# An antibody Fv on the KTSC domain-containing protein of Sporomusaceae: a study in side-chain fit

The target is a KTSC domain-containing protein from Sporomusaceae, possibly one domain of a longer chain. The binder is an antibody Fv, a heavy (H:) and a light (L:) variable domain. Every structure and every effect on binding described here was predicted by computation; none was measured.

Target sequence: MDKTQNNLKRFSNISYNPTTYVLVITFEDGSSHRHPGISQTTHDALISAPSPEQYYQEQLEKIYPFQKVVK

Starting binder: VH: QVQLQESGPGLVKPSETLSLTCTVSGGSLSRSFWSWIRQPPGKGLEWIGYIFNYEITYYNPSLKSRVTISVDTAKNQFSLNLNSVTAADTAVYYCARLEFPRNSDSEYGDESPVWGQGTPVTVSS VL: DIVMTQSPLSLPVTPGEPASMSCRSSQSILEDGVEITVDWYLQKPGQSPQLLIYLNSNRASGVSDRFSGSGSGTNFTLKISRVEAEDVGVYYCMQNTGFRATFGPGTKVDIK

Modelled complex:
């Protein structure tokens, strides 16, 4: 595996609303990404992944649009 | 260049279902907000709903009980069904790819919205 | 749900002069802390709506620098620095920050 992307940000929280399909990823620096349109299946894959942070970076962050929220 | 074109009947009888189709050319039906908006004669724009990622729908709460939006990937189309129509449903119906609701920090930035030409629908006996 | 209002509903203008219109949202922030932003559309007579301004103040590609947007909180403004005849139409503000879209009622701009 190519290790040139070594700034894997760690989560402090994952929040998912299955009624609105909104996934919120909060990082340890206090910033958040708010994703609409995330299916339950996609959320389940994220939380079950061996590395949820790597799964997010590779499978969600670059693919699913999000709003960036800064506290 | 993505282009959208509405198709469907221009006249629908009261109590029946209005069915419209939007054909997308020059792009695919992926991870965008494929939307239906309507405009009654002489009135403003009303958002009906949109579909994201082939299956996730968001509907205007005032219409939700009567609305279904769906995708046909083989035809690169998305469709609107509006049940139990009345004269109040007479409008020009637009399909559109709406802007993603970015804030200033969003990494999504470059997709412009695209609108169809609109198709007039009259609900009349 | 978020209600958008606009004023004035009718705006007679004189070519060459500035014009200004406003949009107000029923709330400034969603339950999860995201602030409301607006997009502005122009619908010229007989045409589909076209995007002018997104995220309160960013001009869409190809839009004249005569158009500018501003605002925050619940109050948003669209300005035209010098009105031209081609600016006639209805201007709508729209938000979809909470992923359910809401249009304002529109400001109809006509030449005096």
């Amino acid at each position: 595996m190519d290790k040139t992307q070594n700034n894997l940000k760690r989560f402090s929280n994952i929040s998912y609303n299955p009624t609105t399909y909104v996934l919120v990823i909060t990082f340890e620096d206090g910033s958040s990404h708010r994703h609409p349109g995330i299916s339950q299946t996609t959320h389940d894959a994220l939380i079950s992944a061996p590395s949820p942070e790597q799964y997010y970076q590779e499978q969600l962050e670059k693919i699913y649009p999000f709003q960036k929220v800064v506290k | 260049q993505v282009q959208l074109q509405e198709s469907g009947p221009g006249l629908v009888k009261p109590s029946e279902t209005l069915s419209l189709t939007c054909t997308v050319s020059g792009g695919s039906l992926s991870r965008s907000f494929w939307s239906w908006i309507r405009q009654p004669p002489g009135k403003g724009l009303e958002w009906i709903g949109y579909i994201f990622n082939y299956e996730i729908t968001y509907y205007n709460p005032s219409l939700k009980s009567r609305v279904t939006i769906s995708v046909d990937t083989a035809k690169n189309q998305f469709s609107l069904n509006l049940n139990s129509v009345t004269a109040a449903d007479t409008a020009v119906y637009y399909c559109a790819r709406l802007e993603f609701p970015r804030n200033s920090d969003s990494e999504y930035g470059d997709e412009s919205p695209v609108w169809g030409q609109g198709t007039p629908v009259t609900v009349s006996s | 749900d978020i209600v958008m209002t606009q004023s004035p509903l009718s705006l007679p203008v004189t070519p060459g002069e500035p014009a200004s219109m406003s949009c107000r949202s029923s709330q400034s922030i969603l339950e999860d802390g995201v602030e409301i932003t607006v997009d502005w559309y122009l619908q010229k007579p007989g045409q589909s709506p076209q995007l002018l301004i997104y995220l309160n103040s960013n001009r869409a590609s190809g839009v004249s620098d005569r158009f500018s947007g501003s605002g925050s909180g619940t109050n948003f403004t669209l300005k035209i620095s010098r009105v031209e005849a081609e600016d006639v139409g209805v201007y709508y503000c729209m938000q979809n920050t909470g992923f359910r879209a809401t249009f304002g009622p529109g400001t109809k701009v006509d030449i005096k």

Binder residues carry the prefix H: or L:, and residues without a prefix belong to the target. Numbers run sequentially along each chain as shown, not by an antibody numbering scheme.

## The site

The modelled site combined greasy surface, exposed backbone and positive charge. In the starting design the heavy chain covered Pro36, Gly37, Tyr64 and Pro65 with H:Phe33, H:Phe52 and H:Phe100, while H:Ile56 lay against Tyr21, Gly37 and Ser39. H:Arg31 sat against Ile63 and Tyr64. On the light-chain side, L:Asp32 formed a salt bridge with Arg34, L:Val34 and L:Phe99 packed nearby, and the backbone of L:Thr97 hydrogen-bonded to Arg34 and Gln67.

Each variant below was built on the baseline, the best design so far.

## The proline surface and the Arg34 side

Consider H:Phe52→His/H:Phe100→Leu, in the second and third heavy-chain loops. Relative to the baseline, the predicted affinity for the target was greatly lowered, and neither edit was kept. H:Phe52 had packed on Gly37, Tyr64 and Pro65, and H:Phe100 on Pro36, Pro65 and Gln67. The model could not place either replacement reliably. Both offered less hydrophobic surface than phenylalanine, which may explain the loss, but the pair cannot be split into separate contributions.

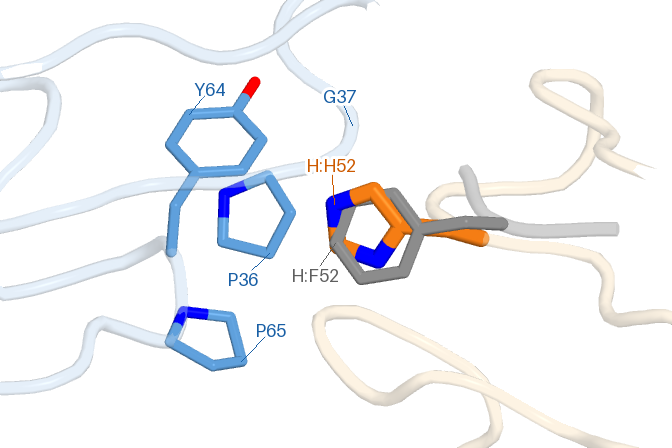
H:Phe52→His beside Pro36, Gly37, Tyr64 and Pro65, with the old side chain in gray, the new one in orange and the target's residues in blue. Only one of the repeated predictions is pictured each time, with dashes for its possible hydrogen bonds; the text goes by what most predictions agree on, which may be fewer bonds.

L:Asp32→Trp, in the first light-chain loop, was predicted to render the binder less potent at binding the target than the baseline, which stayed in place. The aspartate had packed on Arg34 and formed a salt bridge with it. The tryptophan still packed on Arg34 and hydrogen-bonded to Gln67, but it carried no charge to pair with the arginine. That missing charge is the likeliest reason for the drop. Contacts to Arg34 from L:Val34 and the backbone of L:Thr97 also disappeared, as did a hydrogen bond from H:Tyr58 to the backbone of Gly37.

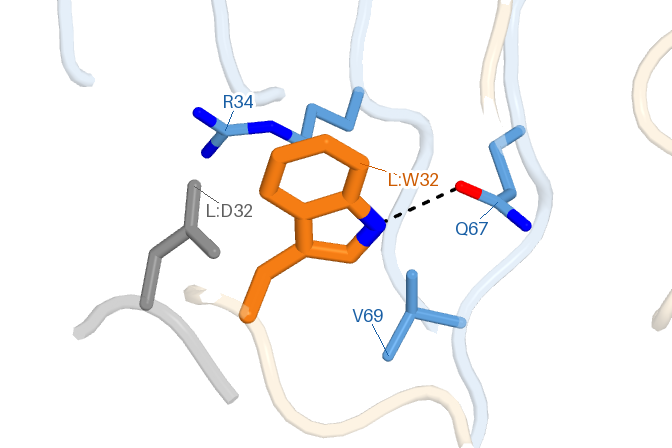
L:Asp32→Trp, shown with Arg34, Gln67 and Val69.

Versus the baseline, the H:Pro101→Gly/L:Ile29→Leu variant was probably the weaker binder, according to the model, and it was set aside. H:Pro101, in the third heavy-chain loop, had made no steady contact; the glycine's backbone gained a hydrogen bond to Gln67. L:Ile29 touched nothing steadily before or after its edit. The whole pose shifted, however, and H:Ile56 lost its packing on Ser39 while L:Thr97 lost its backbone hydrogen bond to Arg34. Those losses fit the outcome, but they do not show which edit was responsible.

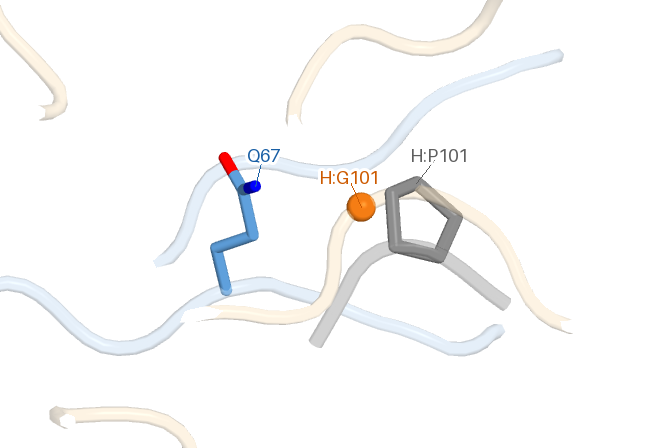
H:Pro101→Gly near Gln67.

## The second heavy-chain loop and its neighbors

Consider H:Ile56→Thr. Relative to the baseline, the predicted affinity was lowered, and the isoleucine was retained. It had packed on Tyr21, Gly37 and Ser39 from the second heavy-chain loop. Threonine could not be placed there with confidence. It is smaller and more polar, so it probably filled this hydrophobic contact less well.

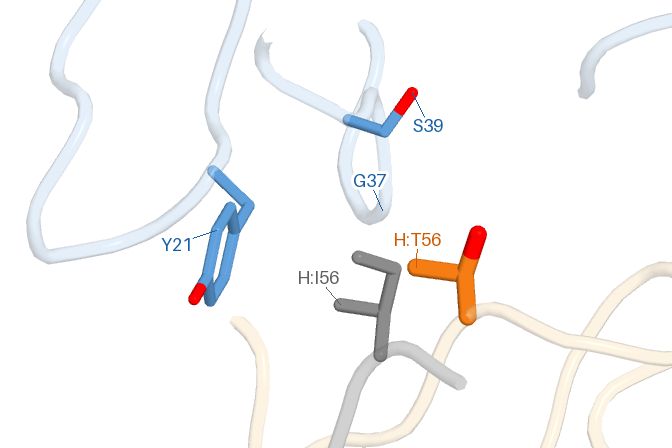
H:Ile56→Thr with Tyr21, Gly37 and Ser39.

H:Ser106→Val/L:Asp32→Tyr was predicted to render the binder less potent than the baseline, and neither edit went forward. H:Ser106, in the third heavy-chain loop, had made only marginal contact with Phe66, and the valine made none that held. L:Tyr32 packed on Val24 instead of pairing with Arg34, and L:Val34 also lost its packing on that arginine. The lost charge pairing again offers a plausible reason, though this variant alone does not isolate it.

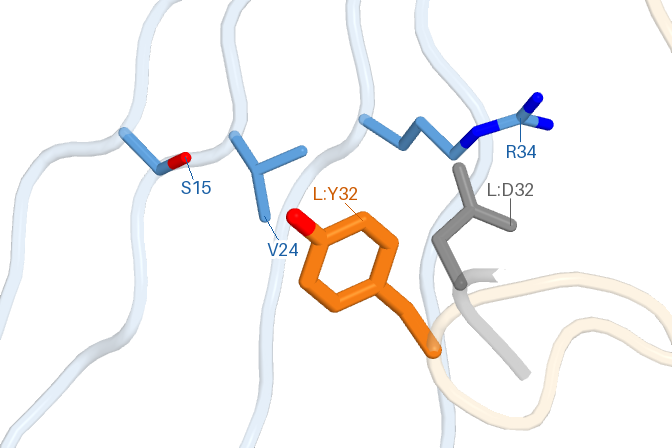
L:Asp32→Tyr among Ser15, Val24 and Arg34.

Versus the baseline, the H:Asn53→Tyr variant was probably the weaker binder in the model's estimate, so the asparagine stayed. This residue of the second heavy-chain loop had only grazed Tyr64. The much larger tyrosine found no steady partner at all, and the backbone hydrogen bond from L:Thr97 to Gln67 was lost. The added bulk may simply not have been accommodated; the local contacts say little more.

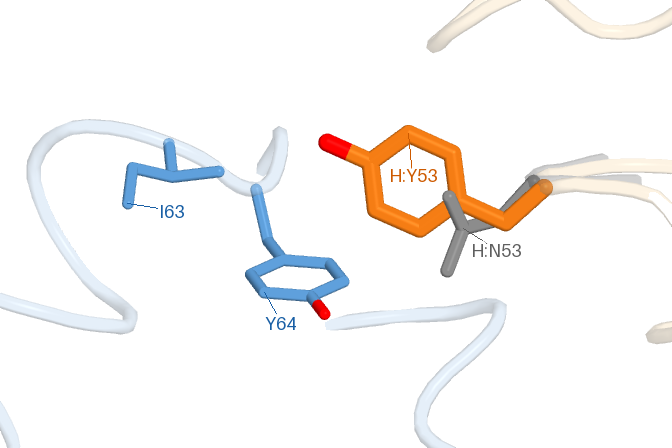
H:Asn53→Tyr near Ile63 and Tyr64.

Consider H:Phe52→Met. Relative to the baseline, the predicted affinity was raised, and this variant became the new baseline. The phenylalanine had packed on Gly37, Tyr64 and Pro65, whereas the methionine packed on Pro36 and Gly37. Next to it, H:Asn53 gained a side-chain hydrogen bond to the backbone of Gly37 and packed on Tyr64. Methionine is hydrophobic but slimmer than phenylalanine, so it may have kept the greasy contact while leaving room for its neighbor.

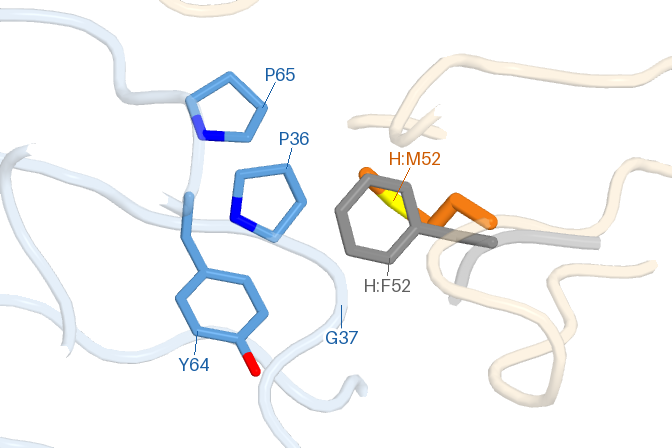
H:Phe52→Met with Pro36, Gly37, Tyr64 and Pro65.

H:Tyr58→Glu, also in the second heavy-chain loop, was predicted to render the binder about as potent as the baseline, which was left unchanged. The tyrosine side chain had hydrogen-bonded to the backbone of Thr20 and Gly37; the glutamate only packed on Thr20. Elsewhere, H:Asn103 lost a hydrogen bond to the backbone of Lys68, L:Asp32 lost its packing on Arg34, and L:Thr97 lost its backbone hydrogen bond to Gln67. With so much lost and so little change predicted, the contacts do not account for the result. The tyrosine's hydrogen bonds may have contributed little.

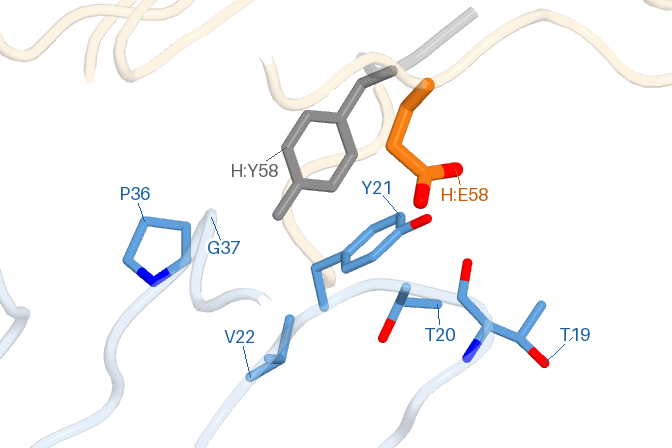
H:Tyr58→Glu among Thr19, Thr20, Tyr21, Val22, Pro36 and Gly37.

## The third loops of both chains

Versus the baseline, the H:Ser104→Thr/L:Phe99→Tyr variant was probably much the stronger binder by prediction, and both edits were carried forward. L:Phe99, in the third light-chain loop, had packed on Val22, Arg34, Pro36 and Gln67; the tyrosine packed on Thr20 and Val22. H:Ser104 had packed on Phe66, while its threonine replacement made only fleeting contact with Lys68. H:Met52 exchanged Gly37 for Pro65, H:Tyr58 gained packing on Tyr21, and L:Thr97 lost its backbone hydrogen bond to Gln67. Tyrosine keeps an aromatic ring and adds a polar hydroxyl, which may suit a patch made of threonine and valine. The share owed to each edit remains unknown.

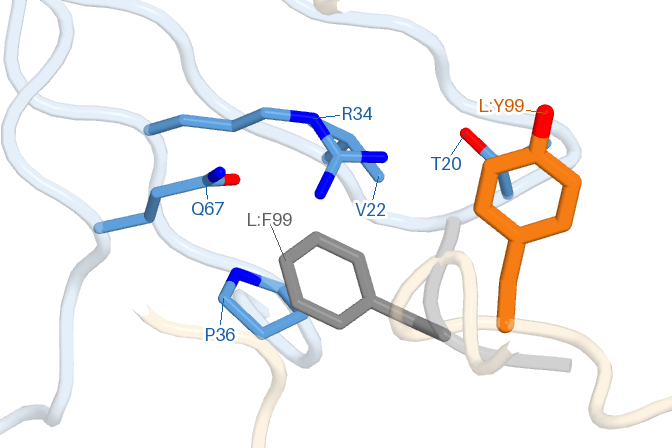
L:Phe99→Tyr with Thr20, Val22, Arg34, Pro36 and Gln67.

Consider H:Asn103→His/L:Glu31→Lys. Relative to the baseline, the predicted affinity was lowered, and neither edit was adopted. In the third heavy-chain loop, H:Asn103 had touched Gln67 and Lys68 lightly. The histidine packed on Lys68 and gained a backbone-to-backbone hydrogen bond with Phe66. In the first light-chain loop, L:Glu31 gave up slight contacts with Asn17 and Thr20, and the lysine found no steady replacement. H:Met52 gained packing on Gly37, but both it and H:Arg31 lost Pro65. These mixed changes do not identify a cause.

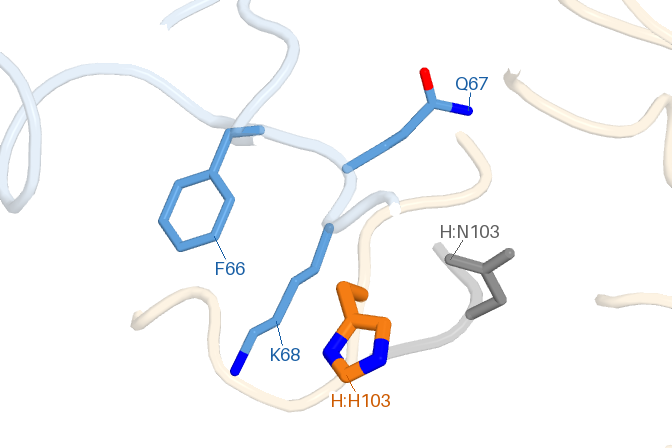
H:Asn103→His near Phe66, Gln67 and Lys68, with the old binder laid onto the new pose.

L:Tyr99→Asp was predicted to render the binder far less potent than the baseline, so the tyrosine remained. The aspartate gained a salt bridge with Arg34 but gave up the packing on Thr20 and Val22. H:Tyr58 lost Thr20 and Tyr21 as well, and H:Arg31 lost Pro65, although H:Met52 and H:Tyr58 both gained packing on Gly37. A small charged group is a poor substitute for an aromatic ring against valine, and the new salt bridge apparently did not make up the difference.

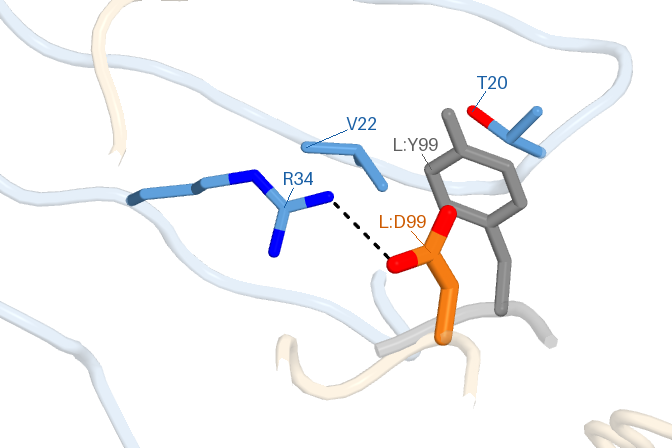
L:Tyr99→Asp with Thr20, Val22 and Arg34.

Versus the baseline, the H:Ile56→Ser/H:Phe100→Ile variant was probably much the weaker binder, on the model's reckoning, and it was dropped. H:Ser56 packed on Gly37 and hydrogen-bonded to its backbone, but lost the isoleucine's contacts with Tyr21 and Ser39. H:Ile100 held on to Pro36 and Gln67 and lost Phe66. Both replacements were smaller, so reduced hydrophobic coverage is a reasonable explanation, shared between the two positions.

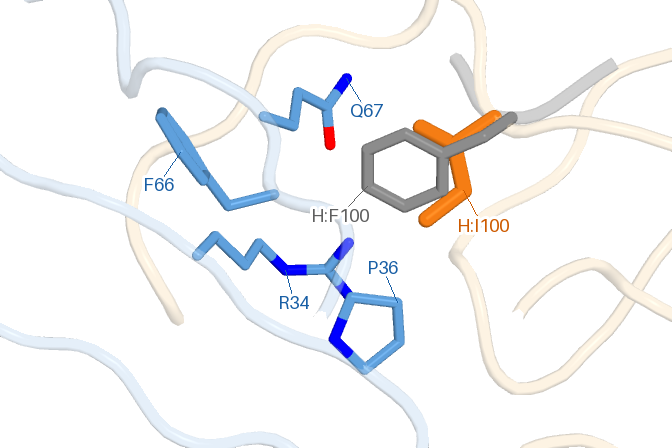
H:Phe100→Ile among Arg34, Pro36, Phe66 and Gln67.

Consider L:Gly98→Asp, in the third light-chain loop. Relative to the baseline, the predicted affinity was greatly lowered, and the glycine was kept. It had made only faint contact with Pro36, and the aspartate made no steady contact. On the light-chain side, L:Gly33 gained a backbone-to-backbone hydrogen bond with Val70, L:Glu35 packed on Val70, and L:Val34 packed on Gln67. On the heavy-chain side, H:Arg31 lost Pro65, H:Met52 lost Pro36 and H:Tyr58 lost Thr20. Size and charge introduced where glycine had neither may have disturbed the fit.

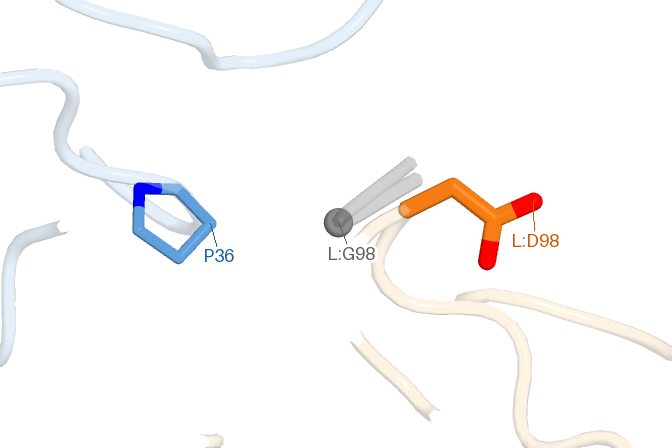
L:Gly98→Asp beside Pro36.

## The heavy-chain face over Pro36, Gly37 and Tyr21

H:Phe33→Thr, in the first heavy-chain loop, was predicted to render the binder about as potent as the baseline, which did not change. The phenylalanine had packed on Pro36, and the threonine had no steady contact. Meanwhile, H:Met52 exchanged Pro65 for Gly37, H:Arg102 packed on Pro65, H:Tyr108 packed on Glu61, and H:Phe100 lost Gln67. The new contacts may have offset the lost ones.

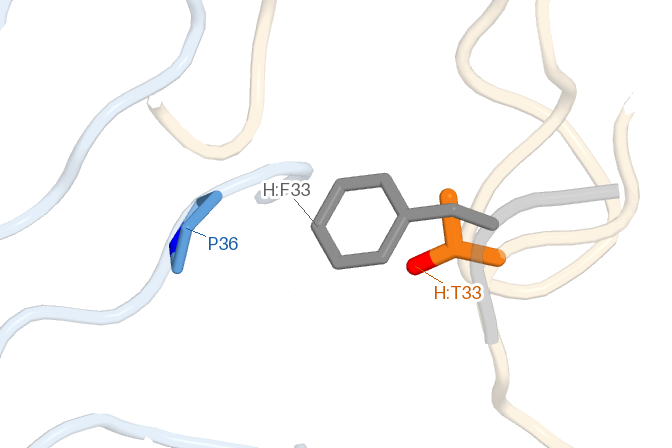
H:Phe33→Thr beside Pro36.

Versus the baseline, the H:Met52→Arg/L:Tyr99→Ser variant was probably much the weaker binder, as modelled, and neither edit was taken up. The methionine had packed on Pro36 and Pro65; the arginine packed on Gly37 alone. L:Ser99 kept none of the tyrosine's contacts with Thr20 and Val22. H:Arg31 gained a hydrogen bond to Tyr64 but lost Pro65, while L:Gly33 bonded backbone to backbone with Val70 and L:Val34 packed on Gln67. Replacing hydrophobic and aromatic surface with charged and small polar groups probably cost binding, in unknown proportions.

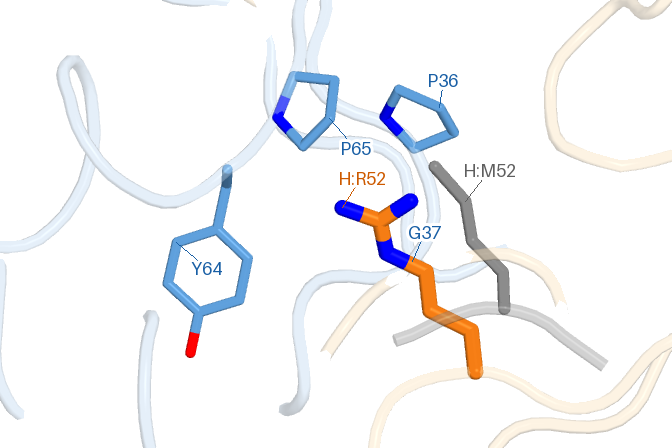
H:Met52→Arg with Pro36, Gly37, Tyr64 and Pro65.

Consider H:Asn53→Ile/H:Asp105→Glu. Relative to the baseline, the predicted affinity was lowered, and both original residues stayed. The side chain of H:Asn53 had hydrogen-bonded to the backbone of Gly37 and packed on Tyr64; the isoleucine did neither. In the third heavy-chain loop, position 105 made no steady contact before or after. Isoleucine cannot form a side-chain hydrogen bond, a likely part of the loss, though the edits were not tested apart.

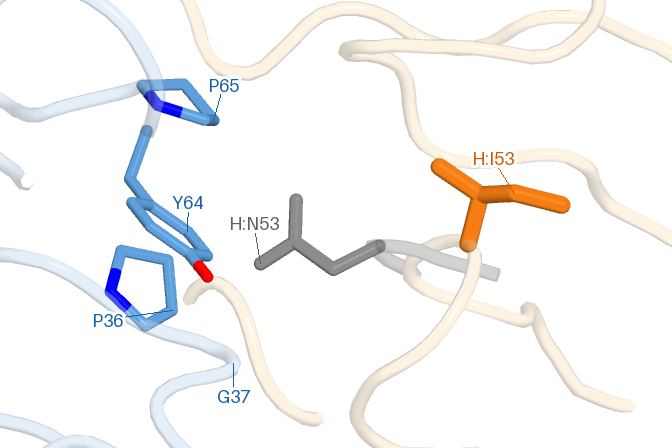
H:Asn53→Ile among Pro36, Gly37, Tyr64 and Pro65.

H:Tyr58→Met/H:Tyr108→Thr was predicted to render the binder more potent than the baseline, and both edits were carried forward. H:Tyr58 had hydrogen-bonded to the backbone of Thr20 and Gly37 and packed on Thr20 and Tyr21; the methionine kept only the packing on Tyr21. In the third heavy-chain loop, H:Tyr108 had packed on Pro65, and the threonine had no steady contact. H:Met52 exchanged Pro65 for Gly37, and H:Phe100 lost Phe66. The contacts, mostly losses, do not explain the gain or divide it between the edits.

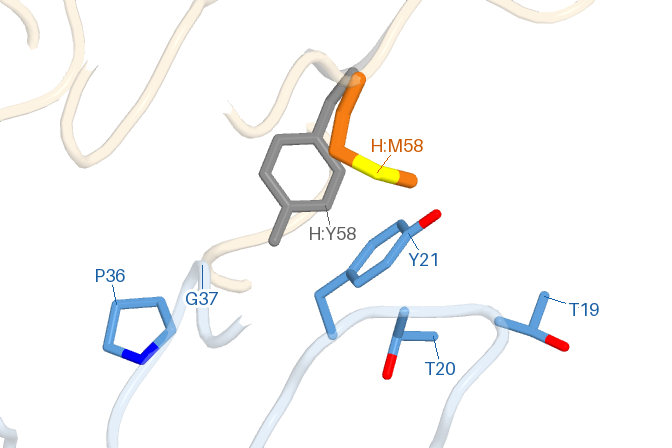
H:Tyr58→Met with Thr19, Thr20, Tyr21, Pro36 and Gly37.

That variant was the best overall, with a predicted affinity far above that of the starting design. It combined H:Phe52→Met, H:Ser104→Thr, L:Phe99→Tyr, H:Tyr58→Met and H:Tyr108→Thr.

Best binder: VH: QVQLQESGPGLVKPSETLSLTCTVSGGSLSRSFWSWIRQPPGKGLEWIGYIMNYEITMYNPSLKSRVTISVDTAKNQFSLNLNSVTAADTAVYYCARLEFPRNTDSETGDESPVWGQGTPVTVSS VL: DIVMTQSPLSLPVTPGEPASMSCRSSQSILEDGVEITVDWYLQKPGQSPQLLIYLNSNRASGVSDRFSGSGSGTNFTLKISRVEAEDVGVYYCMQNTGYRATFGPGTKVDIK

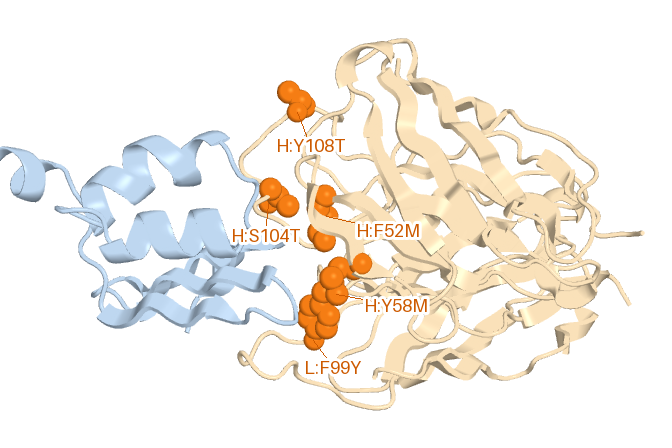
The whole complex, with the target in pale blue, the binder in pale orange and the side chains that differ from the starting design as orange spheres.

## What this target wants from a binder

The predictions favored a hydrophobic heavy-chain surface over Pro36, Gly37 and Tyr21. At position 52, a slim, greasy methionine was preferred to phenylalanine; histidine and arginine fared badly, though only alongside other edits. Isoleucine suited position 56, where threonine alone was worse. Phenylalanine is the safest choice at position 100, although both alternatives were tried only in pairs. H:Asn53 should stay polar and modest in size, to reach the backbone of Gly37.

On the light chain, an acidic residue at position 32 matched the charge of Arg34, and uncharged aromatics were poor replacements. Position 99 called for an aromatic side chain facing Thr20 and Val22. Tyrosine arrived there in a much improved pair, and aspartate in its place was strongly disfavored. L:Gly98 should be left without a side chain, or at least without an acidic one.

Other positions were more forgiving. H:Phe33 could become threonine with little predicted change, and H:Tyr58 tolerated glutamate and, in a favorable pair, methionine. The main things to avoid are shrinking the hydrophobic contacts, placing charge where greasy packing is needed, and assuming that a new hydrogen bond or salt bridge will repay lost packing. Counting contacts is not enough either: some of the predicted gains came with fewer of them.